Redesigning an antibody Fv against a DUF2188 domain, mutant by mutant

The surface this antibody covers is largely greasy: a stretch of strand rich in alanine, valine, leucine and phenylalanine. Beside it runs a helix that offers arginine, aspartate, glutamine and lysine. It belongs to the DUF2188 domain-containing protein of Novosphingobium lindaniclasticum. Everything said here about binding rests on computed interface scores, not on experiments, and the structures are modelled too.

Target: MLQSDFHVVRKGLEWAVSLHGVFLAAFETQRAAINRAIDAAHQVGMKGHKATVVLADDHASPRTHWVFGHHPYPPTA
Starting antibody, heavy chain then light chain: VH: QVQLVQSGAEVKKPGESLKISCKGSGYNMTLYSLGWVRQKPGKGLEWVGIISAYNGFTRYSPSFQGLVTFSADKSSSTAYLQWSSLQASDTAIYYCARLQLGLVGFVLDVWGQGTTVTVSS VL: QSVLTQPPSASGTPGQRVTISCSGGSSNFGHLGINWYQQLPATAPKLLIYNDNERPSGVSDRFSGSKSGTSASLAISGLQSVDEADYFCAADGLGIIDILFGGGTKLTVL

Predicted structure:
Amino acid sequence: MLQSDFHVVRKGLEWAVSLHGVFLAAFETQRAAINRAIDAAHQVGMKGHKATVVLADDHASPRTHWVFGHHPYPPTA
Amino acid sequence: QVQLVQSGAEVKKPGESLKISCKGSGYNMTLYSLGWVRQKPGKGLEWVGIISAYNGFTRYSPSFQGLVTFSADKSSSTAYLQWSSLQASDTAIYYCARLQLGLVGFVLDVWGQGTTVTVSS
Amino acid sequence: QSVLTQPPSASGTPGQRVTISCSGGSSNFGHLGINWYQQLPATAPKLLIYNDNERPSGVSDRFSGSKSGTSASLAISGLQSVDEADYFCAADGLGIIDILFGGGTKLTVL
Repeated sequence: MLQSDFHVVRKGLEWAVSLHGVFLAAFETQRAAINRAIDAAHQVGMKGHKATVVLADDHASPRTHWVFGHHPYPPTA
Repeated sequence: QVQLVQSGAEVKKPGESLKISCKGSGYNMTLYSLGWVRQKPGKGLEWVGIISAYNGFTRYSPSFQGLVTFSADKSSSTAYLQWSSLQASDTAIYYCARLQLGLVGFVLDVWGQGTTVTVSS
Repeated sequence: QSVLTQPPSASGTPGQRVTISCSGGSSNFGHLGINWYQQLPATAPKLLIYNDNERPSGVSDRFSGSKSGTSASLAISGLQSVDEADYFCAADGLGIIDILFGGGTKLTVL
């Protein structure tokens, strides 16, 4: 069973989704990036694999925001 | 319209260096990663590796580690694939392709036209 | 290490349905989705199917994909001579940012 940890990170005035250091998409807001990352993590989880979304704000430690199987989907507003 | 346009065909001798280019247009190259794929004559597709132009992150397939170098120039929206010493076995078509997160997983959604590299004595 | 296995060739006549298989040999096969690429003669590959069974805009609904366990399949219905091409499946490399390609299947339309 594999695990995918999608990171939402700030890049200038935009927010990027990355997986294992590879940047995959960018968004104008953190919420848009989070929602896209949760969608991806949810689909990985629905295929039977572990998946999370991790937030990495500037100057802050990364923290787990959403975990497949433990947090609701779709996410609450 | 997203496009990747690659540099022209190259004919080289073993031991020579080479740098080929892939220019992106119609999108912000710094917000996506770019993959390189090799196809030897009559063979299938082989993953070479990936570069993220924003931060210079690179990851090479184990078969290519130490054999090629990726680079990118953000100001010209151009990525490069480079050899310091070509071998006859490097004869192939080299594609660049944009890596995007589809709904799930990694897709190569836009491909360059390919650069044919011929290495012969 | 995992290898994606495809038959080296397939064939059919116009109007038939043909399938092309892709197997990865483990339960972690394609956890980020299986993609299919079509390569017409002397051209670059193009994305045909992603996320096991999704079609990008502009791809005919004659193409469909499926995945079950350690195997995936591309189906082409209403086969046409323009479908003659090489078809490659692809998957992520066990959660690392690598792409594994199948060996490719050469489809001949008789």

Residues are numbered sequentially along each chain. At the start, heavy-chain Ser33 hydrogen-bonds to the backbone of target Phe23, heavy-chain Tyr54 packs on target Lys11 and Phe23, and heavy-chain Leu101 lies against target Phe6, Val17, Leu24 and Ala40. On the other side, light-chain Leu94 packs on target Leu2, and light-chain Asp52 forms a salt bridge with target Lys47. Each mutant below is built on the baseline, the best-scoring design so far, and its replacements are kept only if it scores higher.

The first mutant has glutamine in place of Asn28 and tryptophan in place of Gly30, both in light-chain CDR1. It scores level with the baseline, which stays as it is. Asn28 only grazes target Leu2, and glutamine does the same. Gly30 brushes target Lys47, while the much larger tryptophan finds no lasting contact. Both positions probably lie at the margin of the interface, where added size has little to press against.

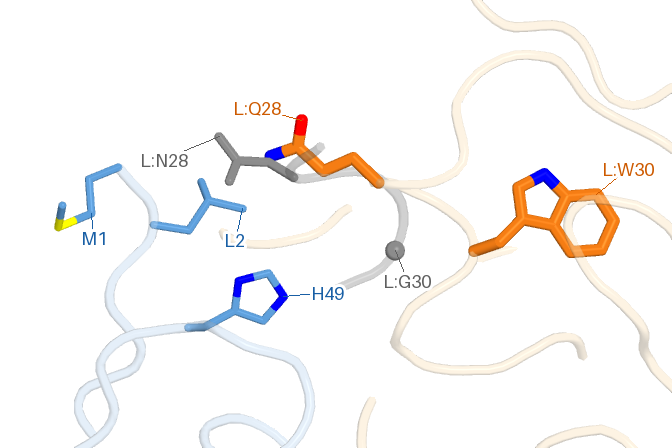
Light-chain glutamine in place of Asn28 and tryptophan in place of Gly30, with target Met1, Leu2 and His49. Dashes in these pictures mark polar contacts in a single prediction; some don't hold up in repeat predictions, and the text doesn't count them.

The next mutant combines arginine in place of heavy-chain Ser33, glutamine in place of heavy-chain Tyr54 and isoleucine in place of light-chain Leu94. It scores below the baseline, and none of the three is kept. They replace the hydrogen bonds to Phe23, the packing on Lys11 and Phe23, and the packing on Leu2. The model gives no reliable placement for the new side chains, so the loss can't be apportioned. Arginine's charge is perhaps a poor match for the greasy strand around Phe23.

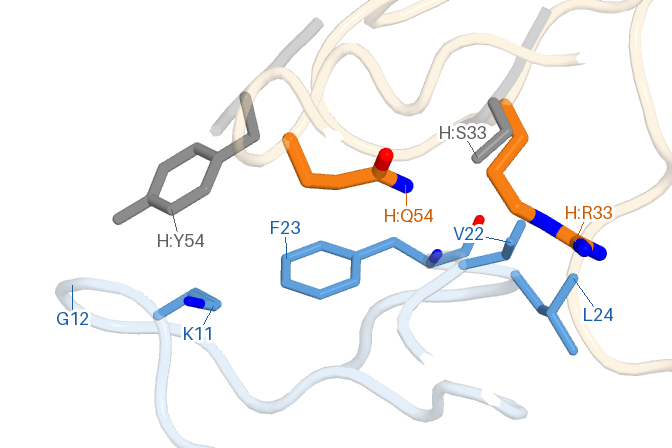
Heavy-chain arginine in place of Ser33 and glutamine in place of Tyr54, laid onto the earlier pose, with target Lys11, Gly12, Val22, Phe23 and Leu24.

Another mutant carries arginine in place of heavy-chain Ser52, in CDR2, and glutamate in place of light-chain Asp92, in CDR3. The pair is predicted to destabilize the complex, and the baseline stands. Ser52 lightly touches target Gly21, Val22 and Phe23; Asp92 has no steady contact, and glutamate keeps its charge. The mutant's pose is too uncertain to read. A charged arginine facing Val22 and Phe23 may be the problem, though the two replacements were not separated.

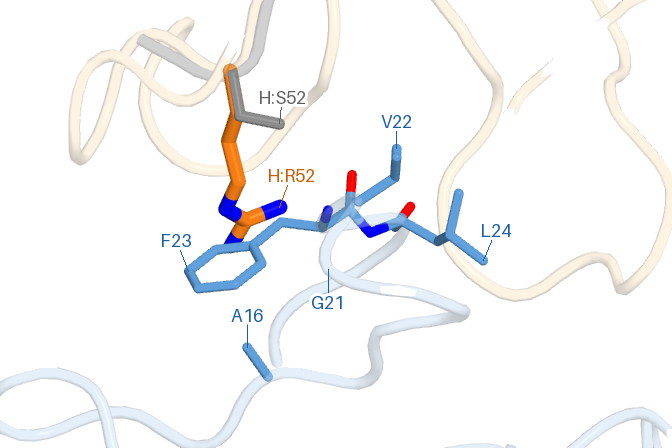
Heavy-chain arginine in place of Ser52, laid onto the earlier pose, with target Ala16, Gly21, Val22, Phe23 and Leu24.

Now the light chain receives serine in place of Gly33, in CDR1, and proline in place of Gly95, in CDR3. The result is a predicted gain, and both replacements join the baseline. Gly95 had a backbone hydrogen bond to target His20; Pro95 packs on target His49 instead, perhaps because its ring offers a surface that glycine lacks. Ser33 has no steady contact. The binder also shifts: heavy-chain Leu31 gains packing on target Ala16 and Phe23, and the side chain of heavy-chain Tyr32 hydrogen-bonds to the backbone of target Ala26. The salt bridge between light-chain Asp52 and target Lys47 is lost. Which replacement matters more is unknown.

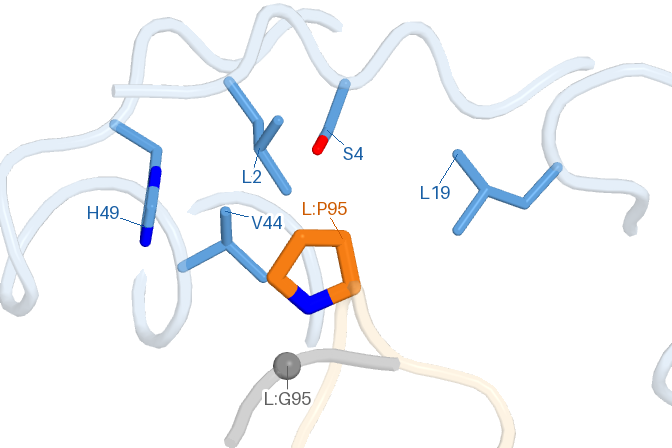
Light-chain proline in place of Gly95, with the old binder laid onto the new pose and target Leu2, Ser4, Leu19, Val44 and His49.

Two heavy-chain replacements follow: glutamate in place of Tyr54 and serine in place of Val104. Together they are predicted to be advantageous, and both are kept. Tyr54 had packed on target Lys11 and Phe23 and hydrogen-bonded to Lys11; Glu54 retains only the packing on Phe23. Val104 had packed on target Gln43, whereas Ser104 just skims Asp39 and Gln43. Leu31 also loses Ala16. The listed contacts shrink, so they don't explain the gain. A negative charge in the neighborhood of Lys11 may help.

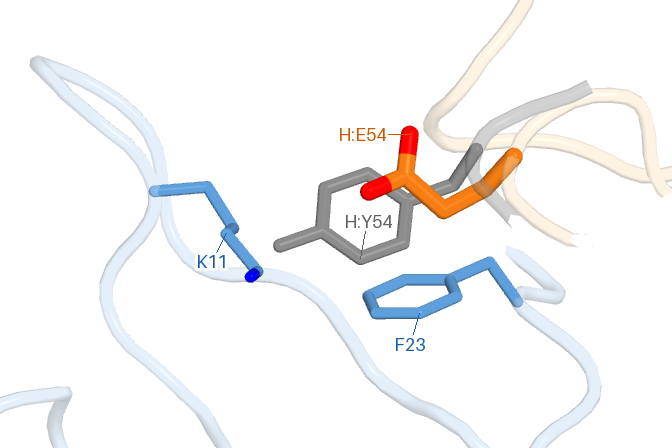
Heavy-chain glutamate in place of Tyr54, with target Lys11 and Phe23.

The following mutant has isoleucine in place of heavy-chain Leu31, in CDR1, and arginine in place of light-chain Gly93, in CDR3. It is predicted to be tolerated, scoring about the same, and the baseline doesn't change. Isoleucine, similar in size and greasiness, still packs on target Lys11, Glu14 and Ala26 but loses the backbone hydrogen bonding with Ala25. Arg93 merely grazes target Lys47, as glycine did. Elsewhere, Ser104 gains packing on Asp39, while heavy-chain Phe106 loses Leu24 and light-chain Leu94 loses Val44.

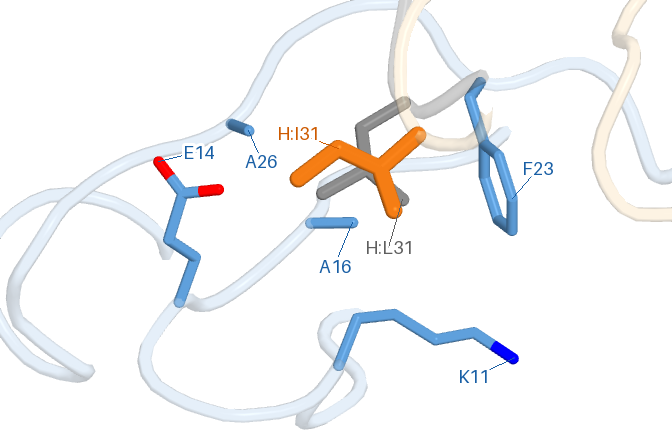
Heavy-chain isoleucine in place of Leu31, with target Lys11, Glu14, Ala16, Phe23 and Ala26.

Threonine in place of heavy-chain Ser104 is then paired with asparagine in place of light-chain Leu94. This mutant scores below the baseline, and neither is adopted. Thr104 actually gains packing on target Gln43 and Lys47. Leu94, however, had packed on target Ala40 and Val44 with a backbone hydrogen bond to Lys47, and Asn94 only brushes Leu2. A polar amide is probably a weaker partner for Ala40 and Val44. Pro95 also loses Val44 and His49, and new heavy-chain packing on Lys11, Val22 and Leu24 doesn't make up the difference.

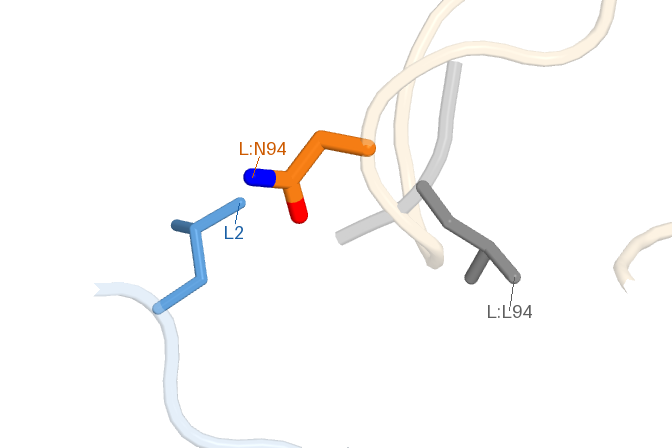
Light-chain asparagine in place of Leu94, with the old binder laid onto the new pose and target Leu2.

A triple mutant brings phenylalanine in place of heavy-chain Ser33, lysine in place of light-chain His31 and arginine in place of light-chain Ile96. It scores above the baseline, and all three are carried forward. Ser33 gives up its hydrogen bonds to Phe23, and Phe33 packs on target Val22 and Leu24, a plausible greasy match. Lys31 trades packing on Met46 for a light touch on Gln43, and Arg96 has no steady contact. Heavy-chain Gln100 now packs on target Phe27, and its side chain hydrogen-bonds to the backbone of Ala26. Hydrogen bonds from heavy-chain Ser52 and Asn55 disappear, as does Leu31's packing on Glu14. The three effects can't be separated.

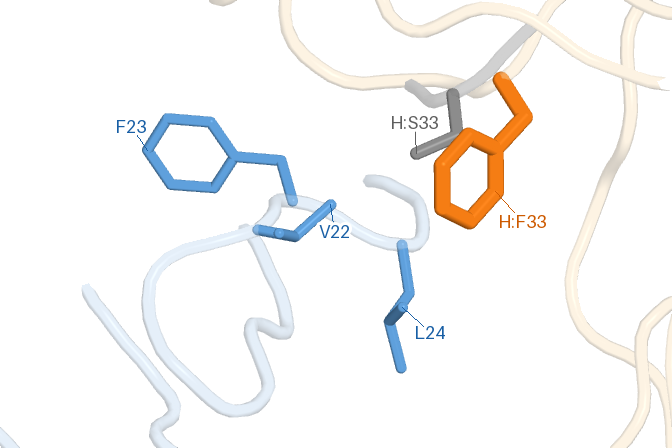
Heavy-chain phenylalanine in place of Ser33, with target Val22, Phe23 and Leu24.

Heavy-chain CDR1 next takes leucine in place of Thr30 and phenylalanine in place of Leu31. The outcome is a large predicted loss, and the baseline is retained. Thr30 just meets target Phe23, but Leu31 packs on Lys11, Phe23 and Ala26 and shares backbone hydrogen bonding with Ala25. No trustworthy pose emerges for the mutant. Phenylalanine may be too bulky for the place leucine fills, although Leu30 could share the blame.

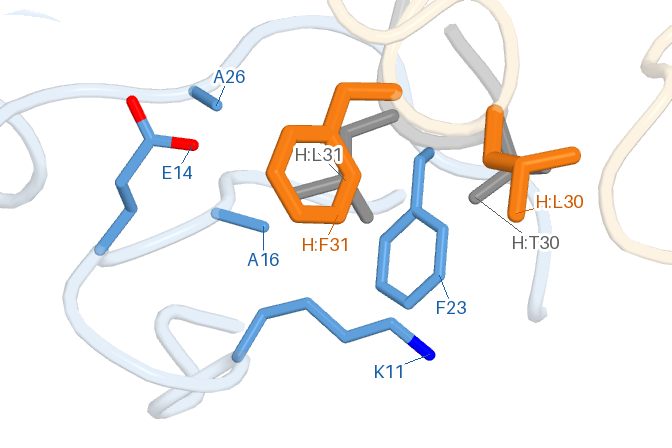
Heavy-chain phenylalanine in place of Leu31 and leucine in place of Thr30, with target Lys11, Glu14, Ala16, Phe23 and Ala26.

Leucine in place of heavy-chain Tyr32 and valine in place of heavy-chain Leu99 make up another mutant. It is predicted to be strongly damaging, and neither replacement stays. Tyr32 packs on target Ala25 and Ala26, and its side chain hydrogen-bonds to the backbone of Ala26; Leu32, with no polar group, keeps only the packing on Ala25. Val99 touches Leu24 as lightly as leucine did. Gln100 loses its contacts with Ala26 and Phe27, and Leu31 its backbone bonding with Ala25. A new salt bridge from Glu54 to Lys11 doesn't rescue the score.

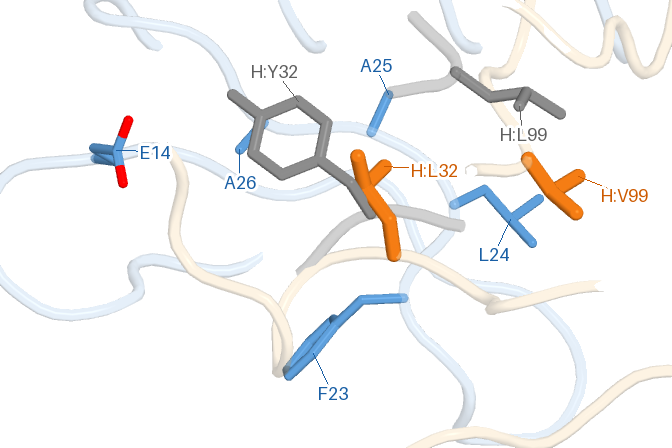
Heavy-chain leucine in place of Tyr32 and valine in place of Leu99, with target Glu14, Phe23, Leu24, Ala25 and Ala26.

The heavy chain is then given tyrosine in place of Phe33 and arginine in place of Leu101. This mutant scores far below the baseline, which remains in force. Phe33 packs on target Val22 and Leu24, and Leu101 packs on target Arg36. The new side chains can't be placed with confidence. Arginine would bring a second positive charge toward Arg36, a likely source of repulsion, but the contribution of Tyr33 is unresolved.

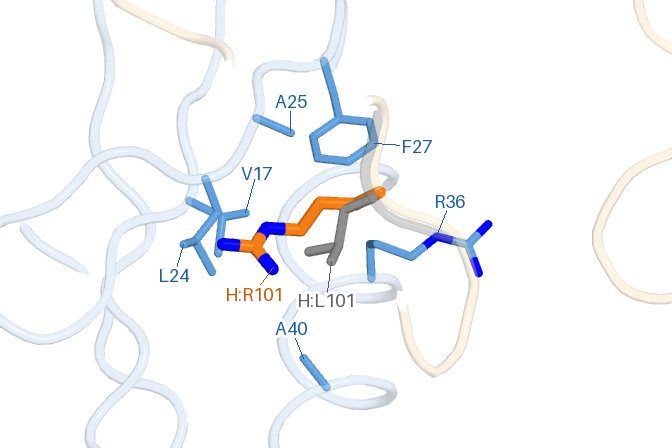
Heavy-chain arginine in place of Leu101, laid onto the earlier pose, with target Val17, Leu24, Ala25, Phe27, Arg36 and Ala40.

Two acidic residues come next: glutamate in place of heavy-chain Leu103 and aspartate in place of light-chain Gly93, both in CDR3 loops. The pair is predicted to stabilize the complex, and both enter the baseline. Leu103 had packed on target Arg36; Glu103 forms a salt bridge with it, despite sitting close to the like-charged Asp39. Gly93 had only skimmed target Lys47, whereas Asp93 forms a salt bridge with it and a hydrogen bond to Gln43. Opposite charges probably help here, but the shares are unknown. Light-chain Leu94 and Pro95 also gain packing on Gln43 and His49.

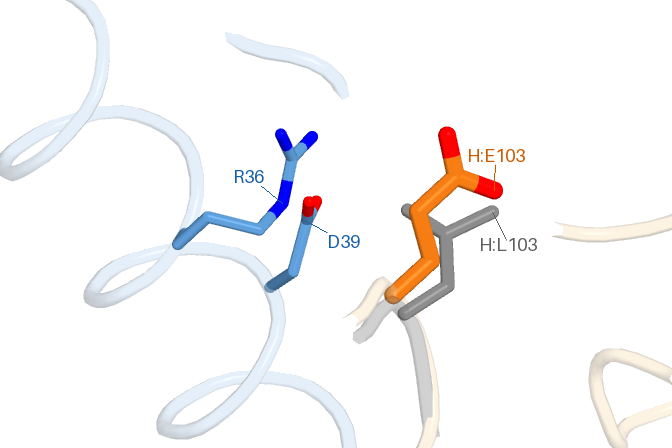
Heavy-chain glutamate in place of Leu103, with target Arg36 and Asp39.

Serine in place of heavy-chain Asn28, in CDR1, is combined with leucine in place of light-chain Ile97, in CDR3. The combination scores far below the baseline and is dropped. Ser28 gains a hydrogen bond to target Glu14, which asparagine only grazed, and residue 97 has no steady contact either way. Light-chain Leu94 loses Gln43 and its backbone hydrogen bond to Lys47, while Pro95 loses His49. Those losses fit the direction, but nothing at the replaced positions accounts for the size of the drop.

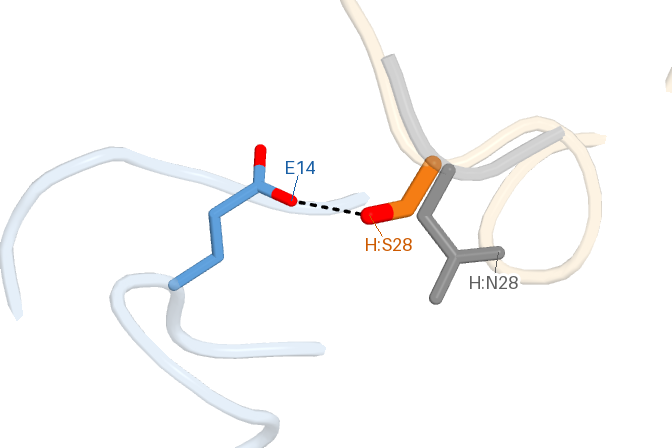
Heavy-chain serine in place of Asn28, with target Glu14.

Heavy-chain Leu31 is replaced again, this time by tryptophan, alongside glutamine in place of heavy-chain Glu103. A large predicted loss follows, and the baseline is untouched. Leu31 packs on target Lys11, Phe23 and Ala26, and Glu103 holds the salt bridge with Arg36. The mutant's contacts are too uncertain to interpret. Neutral glutamine can't form that salt bridge, which may contribute, but the bulky tryptophan is changed at the same time.

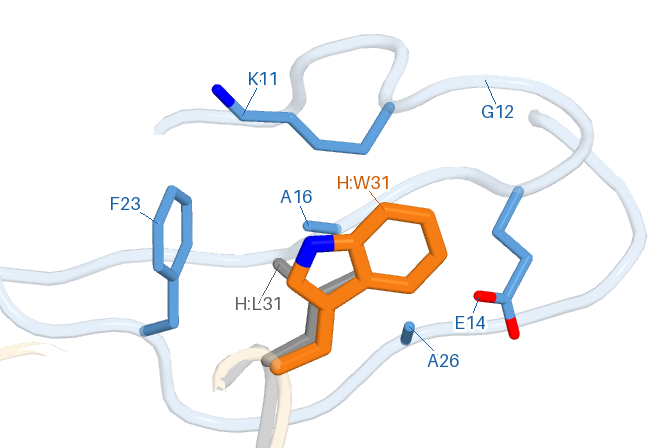
Heavy-chain tryptophan in place of Leu31, laid onto the earlier pose, with target Lys11, Gly12, Glu14, Ala16, Phe23 and Ala26.

A further triple mutant holds valine in place of heavy-chain Leu99, asparagine in place of heavy-chain Gln100 and alanine in place of light-chain Pro56. It is predicted to be severely damaging, and nothing is retained. The shorter Asn100 loses the hydrogen bond to Ala26's backbone and the packing on Phe27, perhaps for want of reach. Val99 still grazes Leu24, and residue 56 has no steady contact before or after. Tyr32 loses its hydrogen bond to Ala26, and Asp93 loses both Gln43 and Lys47. Leu101 gains Val17 and a backbone hydrogen bond to Arg36, without restoring the score.

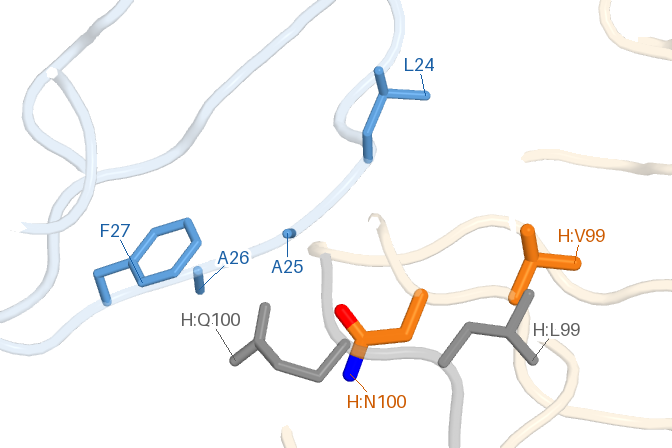
Heavy-chain asparagine in place of Gln100 and valine in place of Leu99, with target Leu24, Ala25, Ala26 and Phe27.

Proline in place of heavy-chain Ala53 joins alanine in place of light-chain Ile99. This mutant, too, scores far below the baseline, and both replacements are discarded. Neither original residue has a steady contact with the target, and the mutant's pose is unreliable. The contacts therefore offer no explanation.

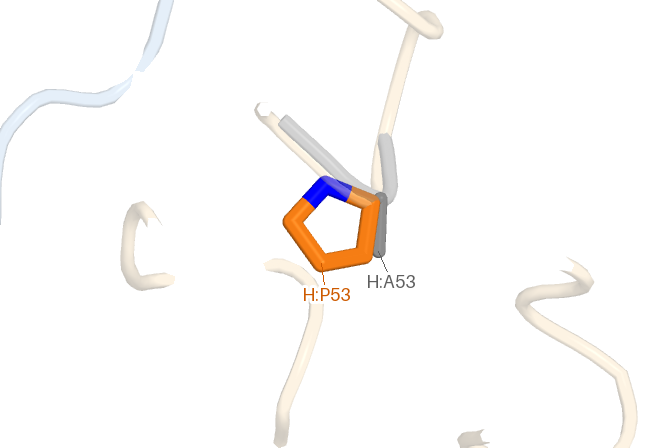
Heavy-chain proline in place of Ala53, laid onto the earlier pose, with no target residue close enough to be drawn.

Another heavy-chain mutant has alanine in place of Phe33, valine in place of Phe57 and asparagine in place of Gln100. It scores level with the baseline, so the baseline is kept. Ala33 gives up Val22 and Leu24 but shares backbone hydrogen bonding with Phe23. Val57 gains packing on Gly21, and Asn100 only touches Leu24 and Ala25. As the binder shifts, Asn28 and Leu31 gain contacts with Glu14, and Leu31 also reaches Ala16. Phe106 loses Leu24, and Asp93 loses Gln43 and Lys47. Gains and losses may roughly cancel.

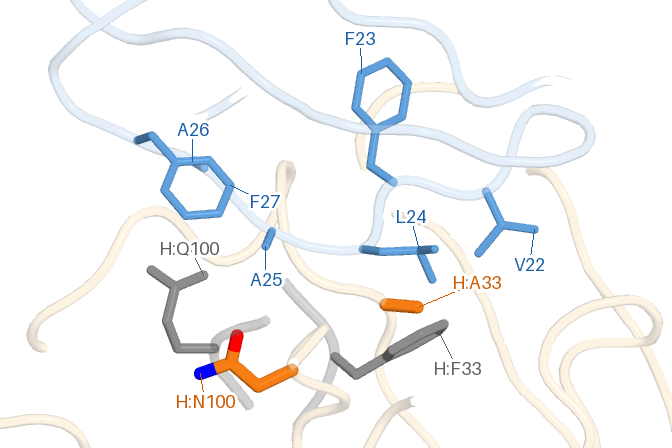
Heavy-chain alanine in place of Phe33 and asparagine in place of Gln100, with target Val22, Phe23, Leu24, Ala25, Ala26 and Phe27.

The best design overall is the mutant that introduced Glu103 and Asp93, together with the replacements it inherited. It is predicted to score far above the starting antibody.

Final antibody, heavy chain then light chain: VH: QVQLVQSGAEVKKPGESLKISCKGSGYNMTLYFLGWVRQKPGKGLEWVGIISAENGFTRYSPSFQGLVTFSADKSSSTAYLQWSSLQASDTAIYYCARLQLGESGFVLDVWGQGTTVTVSS VL: QSVLTQPPSASGTPGQRVTISCSGGSSNFGKLSINWYQQLPATAPKLLIYNDNERPSGVSDRFSGSKSGTSASLAISGLQSVDEADYFCAADDLPRIDILFGGGTKLTVL

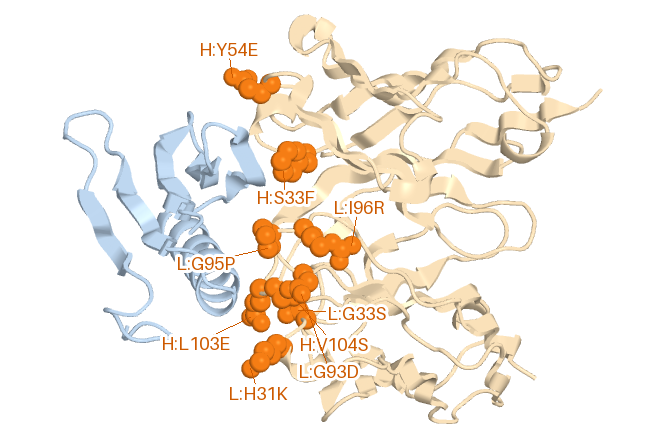
The whole final complex, with the target in pale blue, the binder in pale orange and the side chains that differ from the start as orange spheres.

What does this target want from a binder? Along the greasy strand, the predictions favor a medium-sized aliphatic residue at heavy-chain position 31: leucine, with isoleucine tolerated. Phenylalanine and tryptophan there appear only in mutants with large losses, always with a partner. Tyrosine at 32 can both pack on the alanines and hydrogen-bond to the backbone. Phenylalanine at 33 suits Val22 and Leu24, yet alanine was tolerated alongside two other replacements, so it isn't indispensable. Glutamine at 100 looks useful, but asparagine's record is mixed.

Along the helix, the predictions favor acids facing bases: glutamate at heavy-chain 103 for Arg36 and aspartate at light-chain 93 for Lys47. Light-chain leucine at 94 and proline at 95 add packing beside them. Best avoided are arginine at heavy-chain 101, near Arg36, and arginine at heavy-chain 33 or 52, against the strand. Because every mutant changed at least two residues, these are leanings, and each deserves a test on its own.